Interviewer: What is the target?

Designer: A bacterial WGR domain-containing protein, possibly just one domain of it.

Interviewer: And the site?

Designer: Mainly strands, including the one near its N-terminus, with some adjoining loop residues.

Interviewer: The target sequence is: MSQTIVKSTALFFKDGTSDKEYNAMIEEVAGGYLVNFAYGRRGNATSTGTKTTSPVTLDAAEKIYAKLVQEKTSKGYVPDGAGT

The starting nanobody, numbered sequentially rather than by an antibody scheme, is: QVQLVESGGGSVQAGGSLRLSCAASGNTRSLLAMGWFRQGPGKEREGVASILLAFGKAYYTDSVKGRFTISQDNAKNTIYLQMNSLKPEDTAMYFCAGIARDFVRLDAPSDYSYWGRGTQVTVSS

Predicted complex (target, then binder):
């Protein structure tokens, strides 16, 4: 069974000694879609988690994904090369 | 540009083990996923195992589950394929591949942008 990565983004936060990376994705699975995330110091082992313990509709997954990305960007995470 | 170099292929008897390596160089931070594909004589290239690099999440085709393990060493930009309990039907050229974009099928060769030259695995009975 094929797995499709529908969306993904990497977000970065650098402030003083902090150098963090946050990744979010929507994955298509049997029965729907998952919203997964991974985070940690840039270039190191990451911690992982999910916002979806069971598959949801694509529309629901996109809303969860967008909220997750917005929460991180509101805290100063940016895409690589888009600093302020 | 990403370059991929495989190693570790060879000949073994059925029931044996091999470990393949794939070293990535170039713009490796752009990679979403890496994986292993194989092509036997007269057959189409098929997905074997894939890993989402930032997530460490692995995927396998059914015929290798429980026998093969994909893993990564982020410090070396390298993935591995540990192949145990090898069977003659595992005989193929094994290719390392990489994807640098989303909206992709992890087992579809046509969705991968970067390819190694391949390493031969031969399993004799």
């Amino acid at each position: 069974m094929s797995q499709t990565i529908v969306k993904s983004t990497a977000l970065f936060f650098k402030d003083g000694t902090s150098d963090k990376e946050y990744n979010a994705m929507i994955e298509e699975v049997a029965g729907g879609y998952l919203v997964n995330f991974a985070y940690g110091r840039r270039g190191n082992a990451t911690s992982t988690g999910t916002k979806t313990t069971s598959p949801v509709t694509l529309d629901a997954a996109e809303k969860i994904y967008a909220k997750l990305v917005q929460e991180k960007t509101s805290k100063g995470y940016v895409p690589d090369g888009a600093g302020t | 540009q990403v370059q991929l170099v495989e190693s570790g292929g060879g000949s073994v008897q059925a029931g044996g083990s091999l470990r393949l390596s794939c070293a990535a160089s170039g713009n490796t931070r752009s990679l979403l996923a890496m994986g292993w594909f194989r092509q036997g004589p007269g057959k189409e290239r098929e997905g074997v195992a894939s890993i989402l690099l930032a997530f460490g999440k692995a995927y396998y085709t059914d015929s290798v589950k429980g026998r093969f393990t994909i893993s990564q060493d982020n410090a070396k930009n390298t993935i591995y394929l540990q192949m145990n309990s090898l069977k003659p039907e595992d005989t193929a050229m094994y290719f390392c591949a990489g994807i640098a974009r989303d909206f992709v099928r992890l087992d579809a060769p046509s969705d991968y942008s970067y390819w190694g030259r391949g390493t031969q695995v031969t399993v004799s009975s």

Designer: All structures here, and all verdicts on binding, are computed rather than measured. Mutations are always in the nanobody, and each step is compared with the best design so far.

Interviewer: First, A54G/L106A. In CDR2, A54 rests on target N23 and makes a backbone hydrogen bond to T46. In CDR3, L106 pairs backbones with target Q3 and lies against I5. Predicted improvement or regression?

Designer: A regression. G54 only grazes the target and A106 loses steady contact. Trimming both side chains probably removes useful packing.

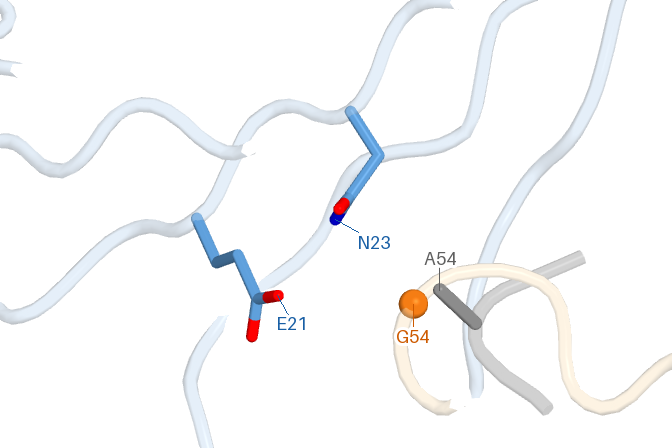
A54G near target E21 and N23, with the old side chain gray, the new orange and the target blue. Here and below, any dashes link polar atoms that lie close in one sampled model; some don't hold up in repeat predictions, and the text doesn't count them.

Interviewer: A54E/F55M/F103W. Besides A54, this changes CDR2's F55, spread over target N23 to M25 and N36 to A38, and CDR3's F103, which bonds to I5's backbone and touches V6. How does it rate?

Designer: Very harmful, most likely. No reliable pose emerges, so contacts cannot say which mutation is responsible.

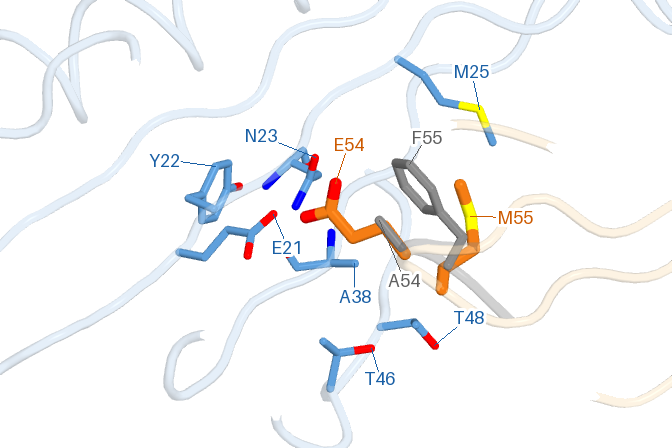
F55M and A54E laid onto the earlier pose, near target N23, M25 and A38.

Interviewer: A54I/Y59L. CDR2's Y59 touches target Q3 and E27, hydrogen-bonding to the latter. True or false: predicted binding weakens?

Designer: True, greatly, and again the pose is uncertain. Leucine cannot make tyrosine's hydrogen bond, and isoleucine may crowd target N23.

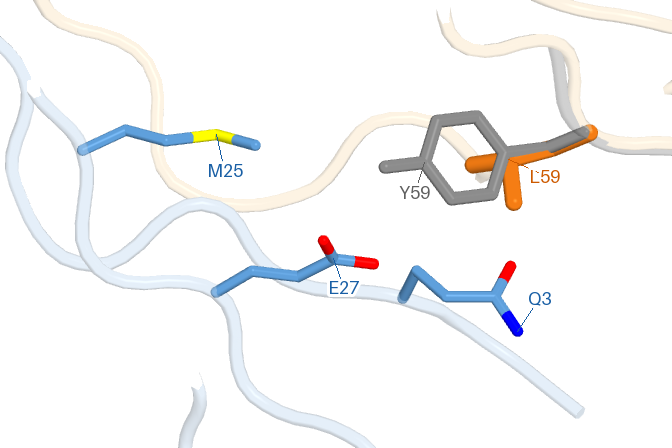
Y59L laid onto the earlier pose, near target Q3, M25 and E27.

Interviewer: What is the expected impact of A54P/Y59L, at the same two positions?

Designer: Negative, though less so. P54 keeps alanine's contacts, while L59 trades target E27 for M1. Only position 54 differs from the previous variant, so compact proline seems to fit better than isoleucine.

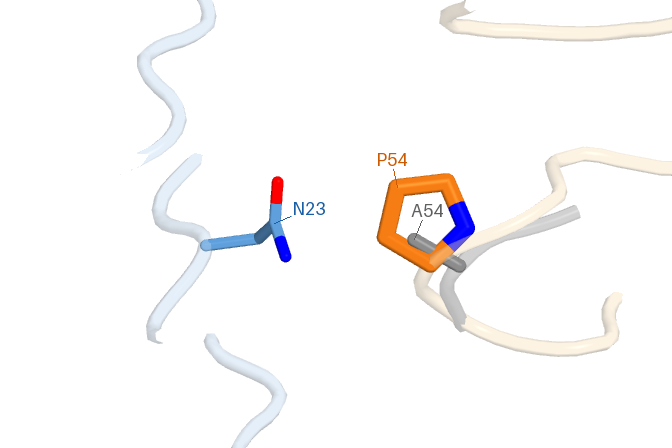
A54P beside target N23.

Interviewer: L106T/D107H, in CDR3. L106 holds target Q3 and I5, and D107 hydrogen-bonds to S2. Would this raise or lower predicted binding?

Designer: Lower it. Neither replacement keeps steady contact, which presumably loosens the loop's hold on the target's N-terminus.

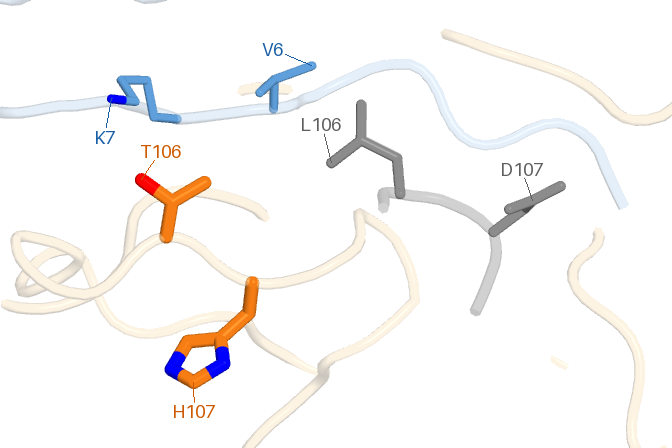
L106T and D107H near target V6 and K7, with the old binder laid onto the new pose.

Interviewer: L32S/D102K. CDR1's L32 touches target I5, while CDR3's D102 touches K7 and bonds to S8's backbone. What is the modelled outcome?

Designer: Impaired binding. Both positions disengage and the pose shifts. Serine offers little hydrophobic surface, and lysine may be repelled by target K7.

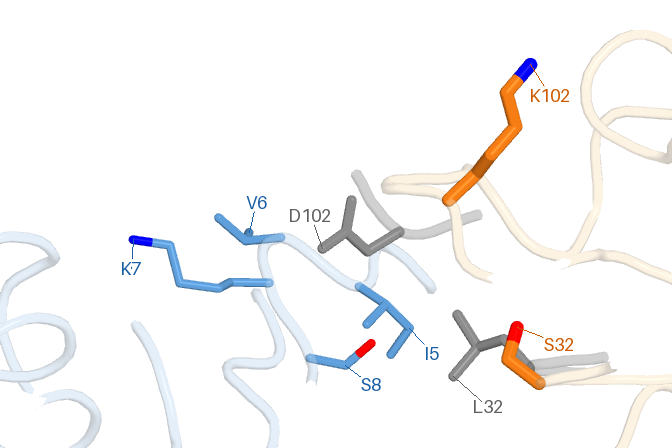
D102K and L32S beside target I5 to S8.

Interviewer: Y59D/V104I changes the tyrosine at target E27 and a CDR3 valine that pairs backbones with I5. Better or worse in the model?

Designer: Worse. I104 adds packing on I5, but D59 turns to target M1 and S2, perhaps avoiding E27's like charge. The nanobody's D102 and F103 also lose hydrogen bonds.

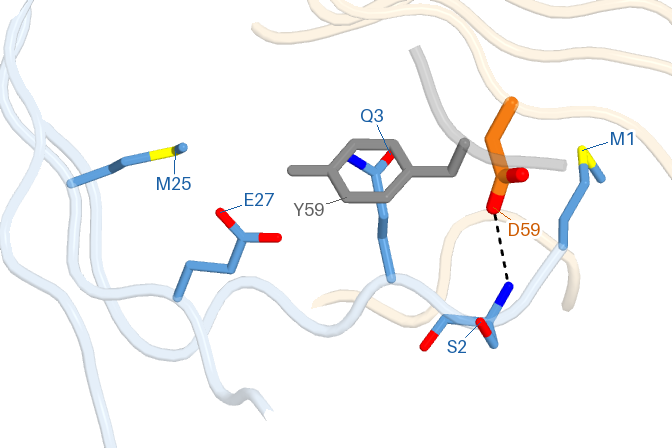
Y59D among target M1, S2, Q3 and E27.

Interviewer: Rate F103R/V104F. Both existing residues bond to target I5's backbone, and F103 also touches V6.

Designer: Beneficial, most likely, and both are carried forward. R103 keeps V6 but drops the backbone bond. F104 keeps its bond and adds packing on I5, while D102 now pairs backbones with target S8. The aromatic ring may help seat the loop along the strand, though neither mutation is isolated.

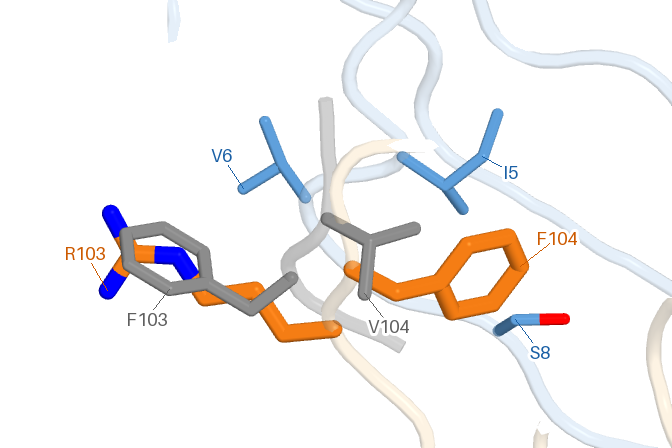
V104F and F103R beside target I5, V6 and S8.

Interviewer: D102G/D107S. D102 has that bond to target S8, and D107 now touches M1. True or false: predicted binding weakens?

Designer: False; it strengthens, so both are kept. G102 retains the backbone bond, which needs no side chain. S107 merely brushes target M1 and S2, and the nanobody's L32 reaches S8. Shedding two acids without salt bridges may reduce the cost of displacing water.

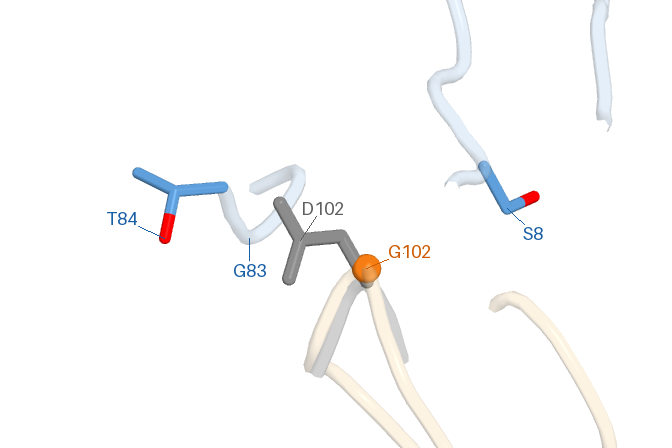
D102G near target S8, G83 and T84.

Interviewer: T28I/A58T/A100G changes one residue in each CDR, none in steady contact with the target. What impact is expected?

Designer: Negative. G100 just brushes target A82, and the others stay clear. The contacts don't explain the loss.

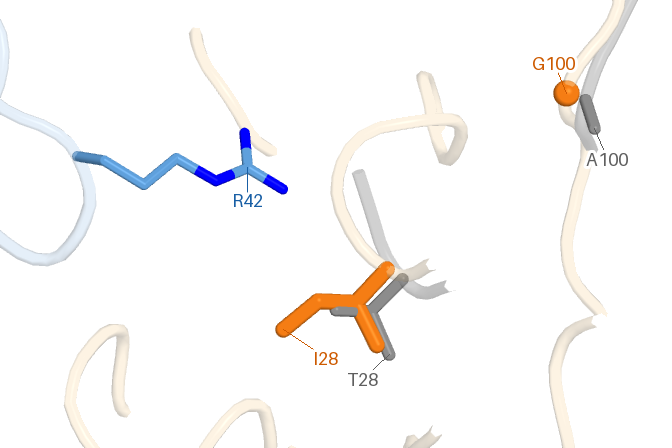
A100G and T28I, with target R42.

Interviewer: R103K/F104V. R103 lies on target V6 and F104 on I5. Does predicted binding rise or fall?

Designer: It falls. Both contacts survive, but G102 loses its bond to target S8. The larger side chains may position the loop better.

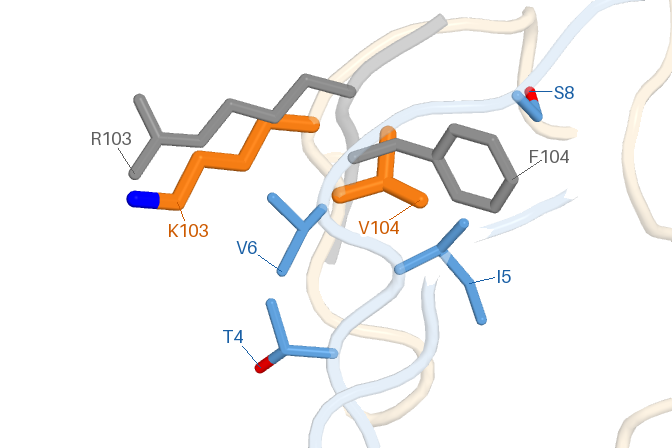
F104V and R103K along target T4, I5, V6 and S8.

Interviewer: F104H/S107M changes the ring on target I5 and the serine skimming M1 and S2. What is the computed outcome?

Designer: Impaired binding. H104 keeps the backbone bond without the packing, and M107 reaches target Q3. The pose shifts, giving the nanobody's R101 a salt bridge with E21 but breaking G102's bond to S8. Histidine may be too polar for I5.

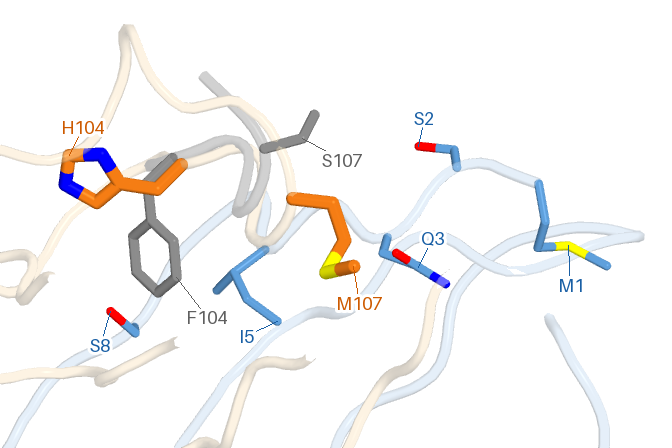
F104H and S107M near target M1 to Q3, I5 and S8.

Interviewer: R29K/L52R/L106F. CDR1's R29 touches target F12 and R42 and forms a salt bridge with D80. CDR2's L52 covers target I5 and M25, and L106 holds Q3. Predicted improvement or regression?

Designer: A large regression, with no dependable pose. Arginine's charge against hydrophobic I5 and M25 is a plausible cause, but only one of three.

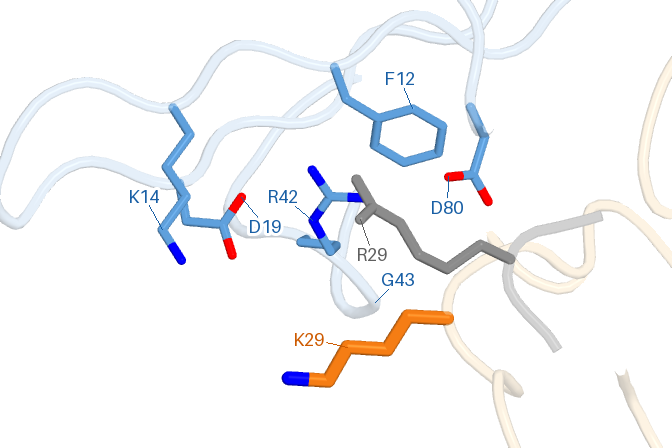
R29K among target F12, D19, R42 and D80.

Interviewer: Rate S30A/S50N. CDR1's S30 grazes target D80, and CDR2's S50 grazes M1.

Designer: Harmful, most likely. A30 still grazes D80 and N50 has no steady partner. Such faint contacts leave the result unexplained.

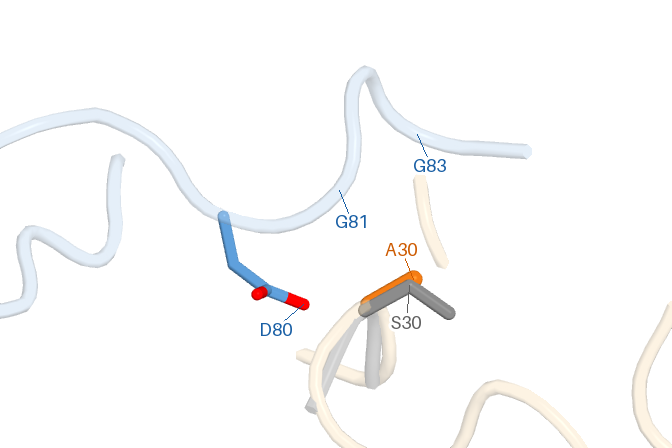
S30A near target D80, G81 and G83.

Interviewer: S30D/Y59S changes that serine near target D80 and the tyrosine on Q3 and E27. True or false: predicted binding weakens?

Designer: True, by a lot. D30 puts like charges together, and S59, probably too short, loses target E27. A new salt bridge from R103 to target E28 apparently cannot compensate.

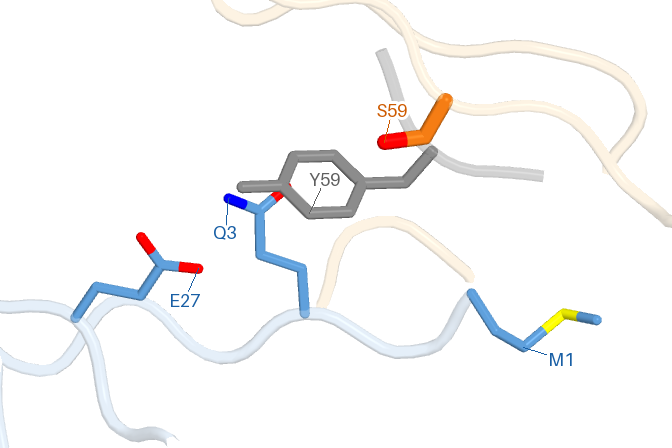
Y59S near target M1, Q3 and E27.

Interviewer: What impact is expected from F55L/R103F? F55 spans the target patch around M25 and N36, and R103 touches V6.

Designer: Negative. F103 adds target T4, but L55 touches only M25, N36 and T48, and the nanobody's L52 loses M25. A flat ring probably covers these strands better than leucine.

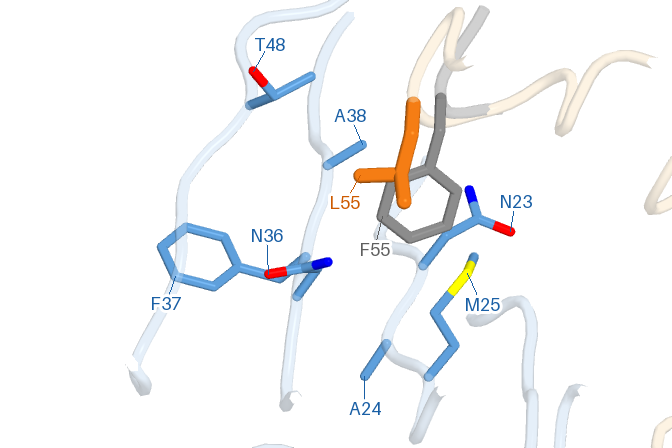
F55L over target N23 to M25, N36 to A38 and T48.

Interviewer: Y59K/F104M replaces the aromatics at target E27 and I5. Would predicted binding go up or down?

Designer: Far down. Despite its opposite charge, K59 leaves E27, touching target M1 and Q3. M104 keeps I5, but G102's bond to S8 goes. Flexible side chains may brace the interface less well than rings.

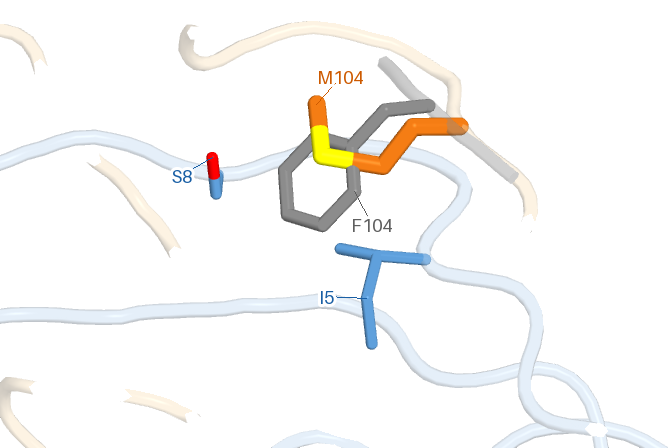
F104M beside target I5 and S8.

Interviewer: T28I/I99R/A100G changes one CDR1 and two CDR3 residues, none steadily touching the target. What is the modelled outcome?

Designer: Improved binding, and all three are kept. They still make no steady contact. Elsewhere, Y59 regains packing on target E27 and L106 on I5, while a few contacts lapse, including A54's bond to T46. The effect may be indirect, through loop shape. The earlier T28I/A100G variant had A58T instead of I99R, so either difference could explain the reversal.

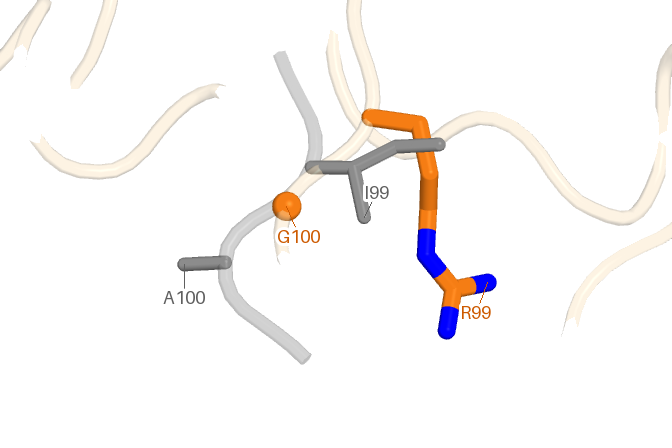
A100G and I99R, with no target residue close enough to draw.

Interviewer: Y59N/R103W/F104V. Y59 holds target Q3 and E27, R103 now touches T4 and V6, and F104 lies on I5. Predicted improvement or regression?

Designer: A regression. W103 and V104 keep those partners, but N59 loses E27 and scarcely reaches Q3, the most visible explanation.

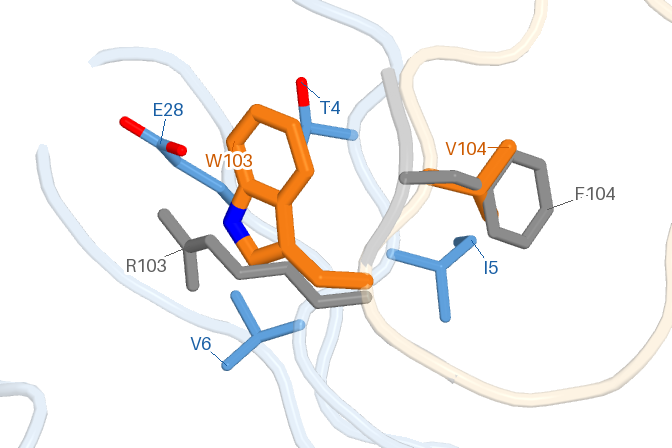
R103W and F104V near target T4 to V6 and E28.

Interviewer: Which design comes out best?

Designer: The one carrying T28I/I99R/A100G/D102G/F103R/V104F/D107S, predicted to bind far better than the start, with a confidently modelled interface.

Its sequence is: QVQLVESGGGSVQAGGSLRLSCAASGNIRSLLAMGWFRQGPGKEREGVASILLAFGKAYYTDSVKGRFTISQDNAKNTIYLQMNSLKPEDTAMYFCAGRGRGRFRLSAPSDYSYWGRGTQVTVSS

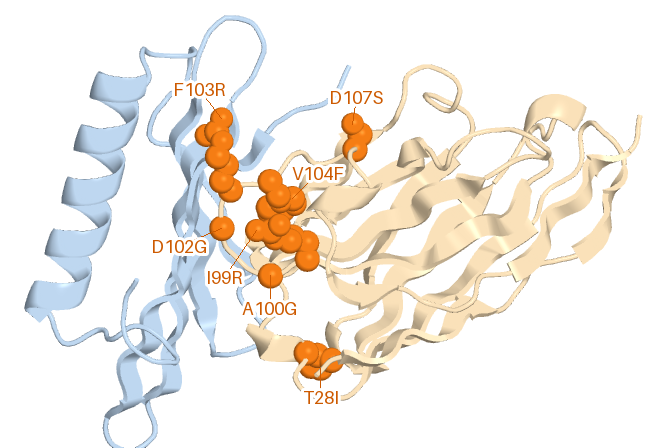
The final complex, with the target pale blue, the binder pale orange and changed side chains as orange spheres.

Interviewer: What does this target want from a binder?

Designer: The predictions favor two anchors, though mutations always came in groups, so single-position preferences are inferences. CDR3 runs along the target's first strand, with backbone bonds from F104 to I5 and L106 to Q3. Both positions suit sizeable hydrophobic side chains, while R103 lies over target T4 and V6. Small, uncharged residues serve at 102 and 107.

CDR2 covers the neighbouring strands. It favors hydrophobic L52 on target I5 and M25, small A54 at N23, and aromatic F55 across the M25 and N36 patch. Target E27 takes a salt bridge from K57 and a hydrogen bond from Y59, and every variant replacing that tyrosine fares worse.

The predictions argue against bulk at 54, charge at 52, acids facing target E27 or D80, and giving up the rings at 55, 59 and 104.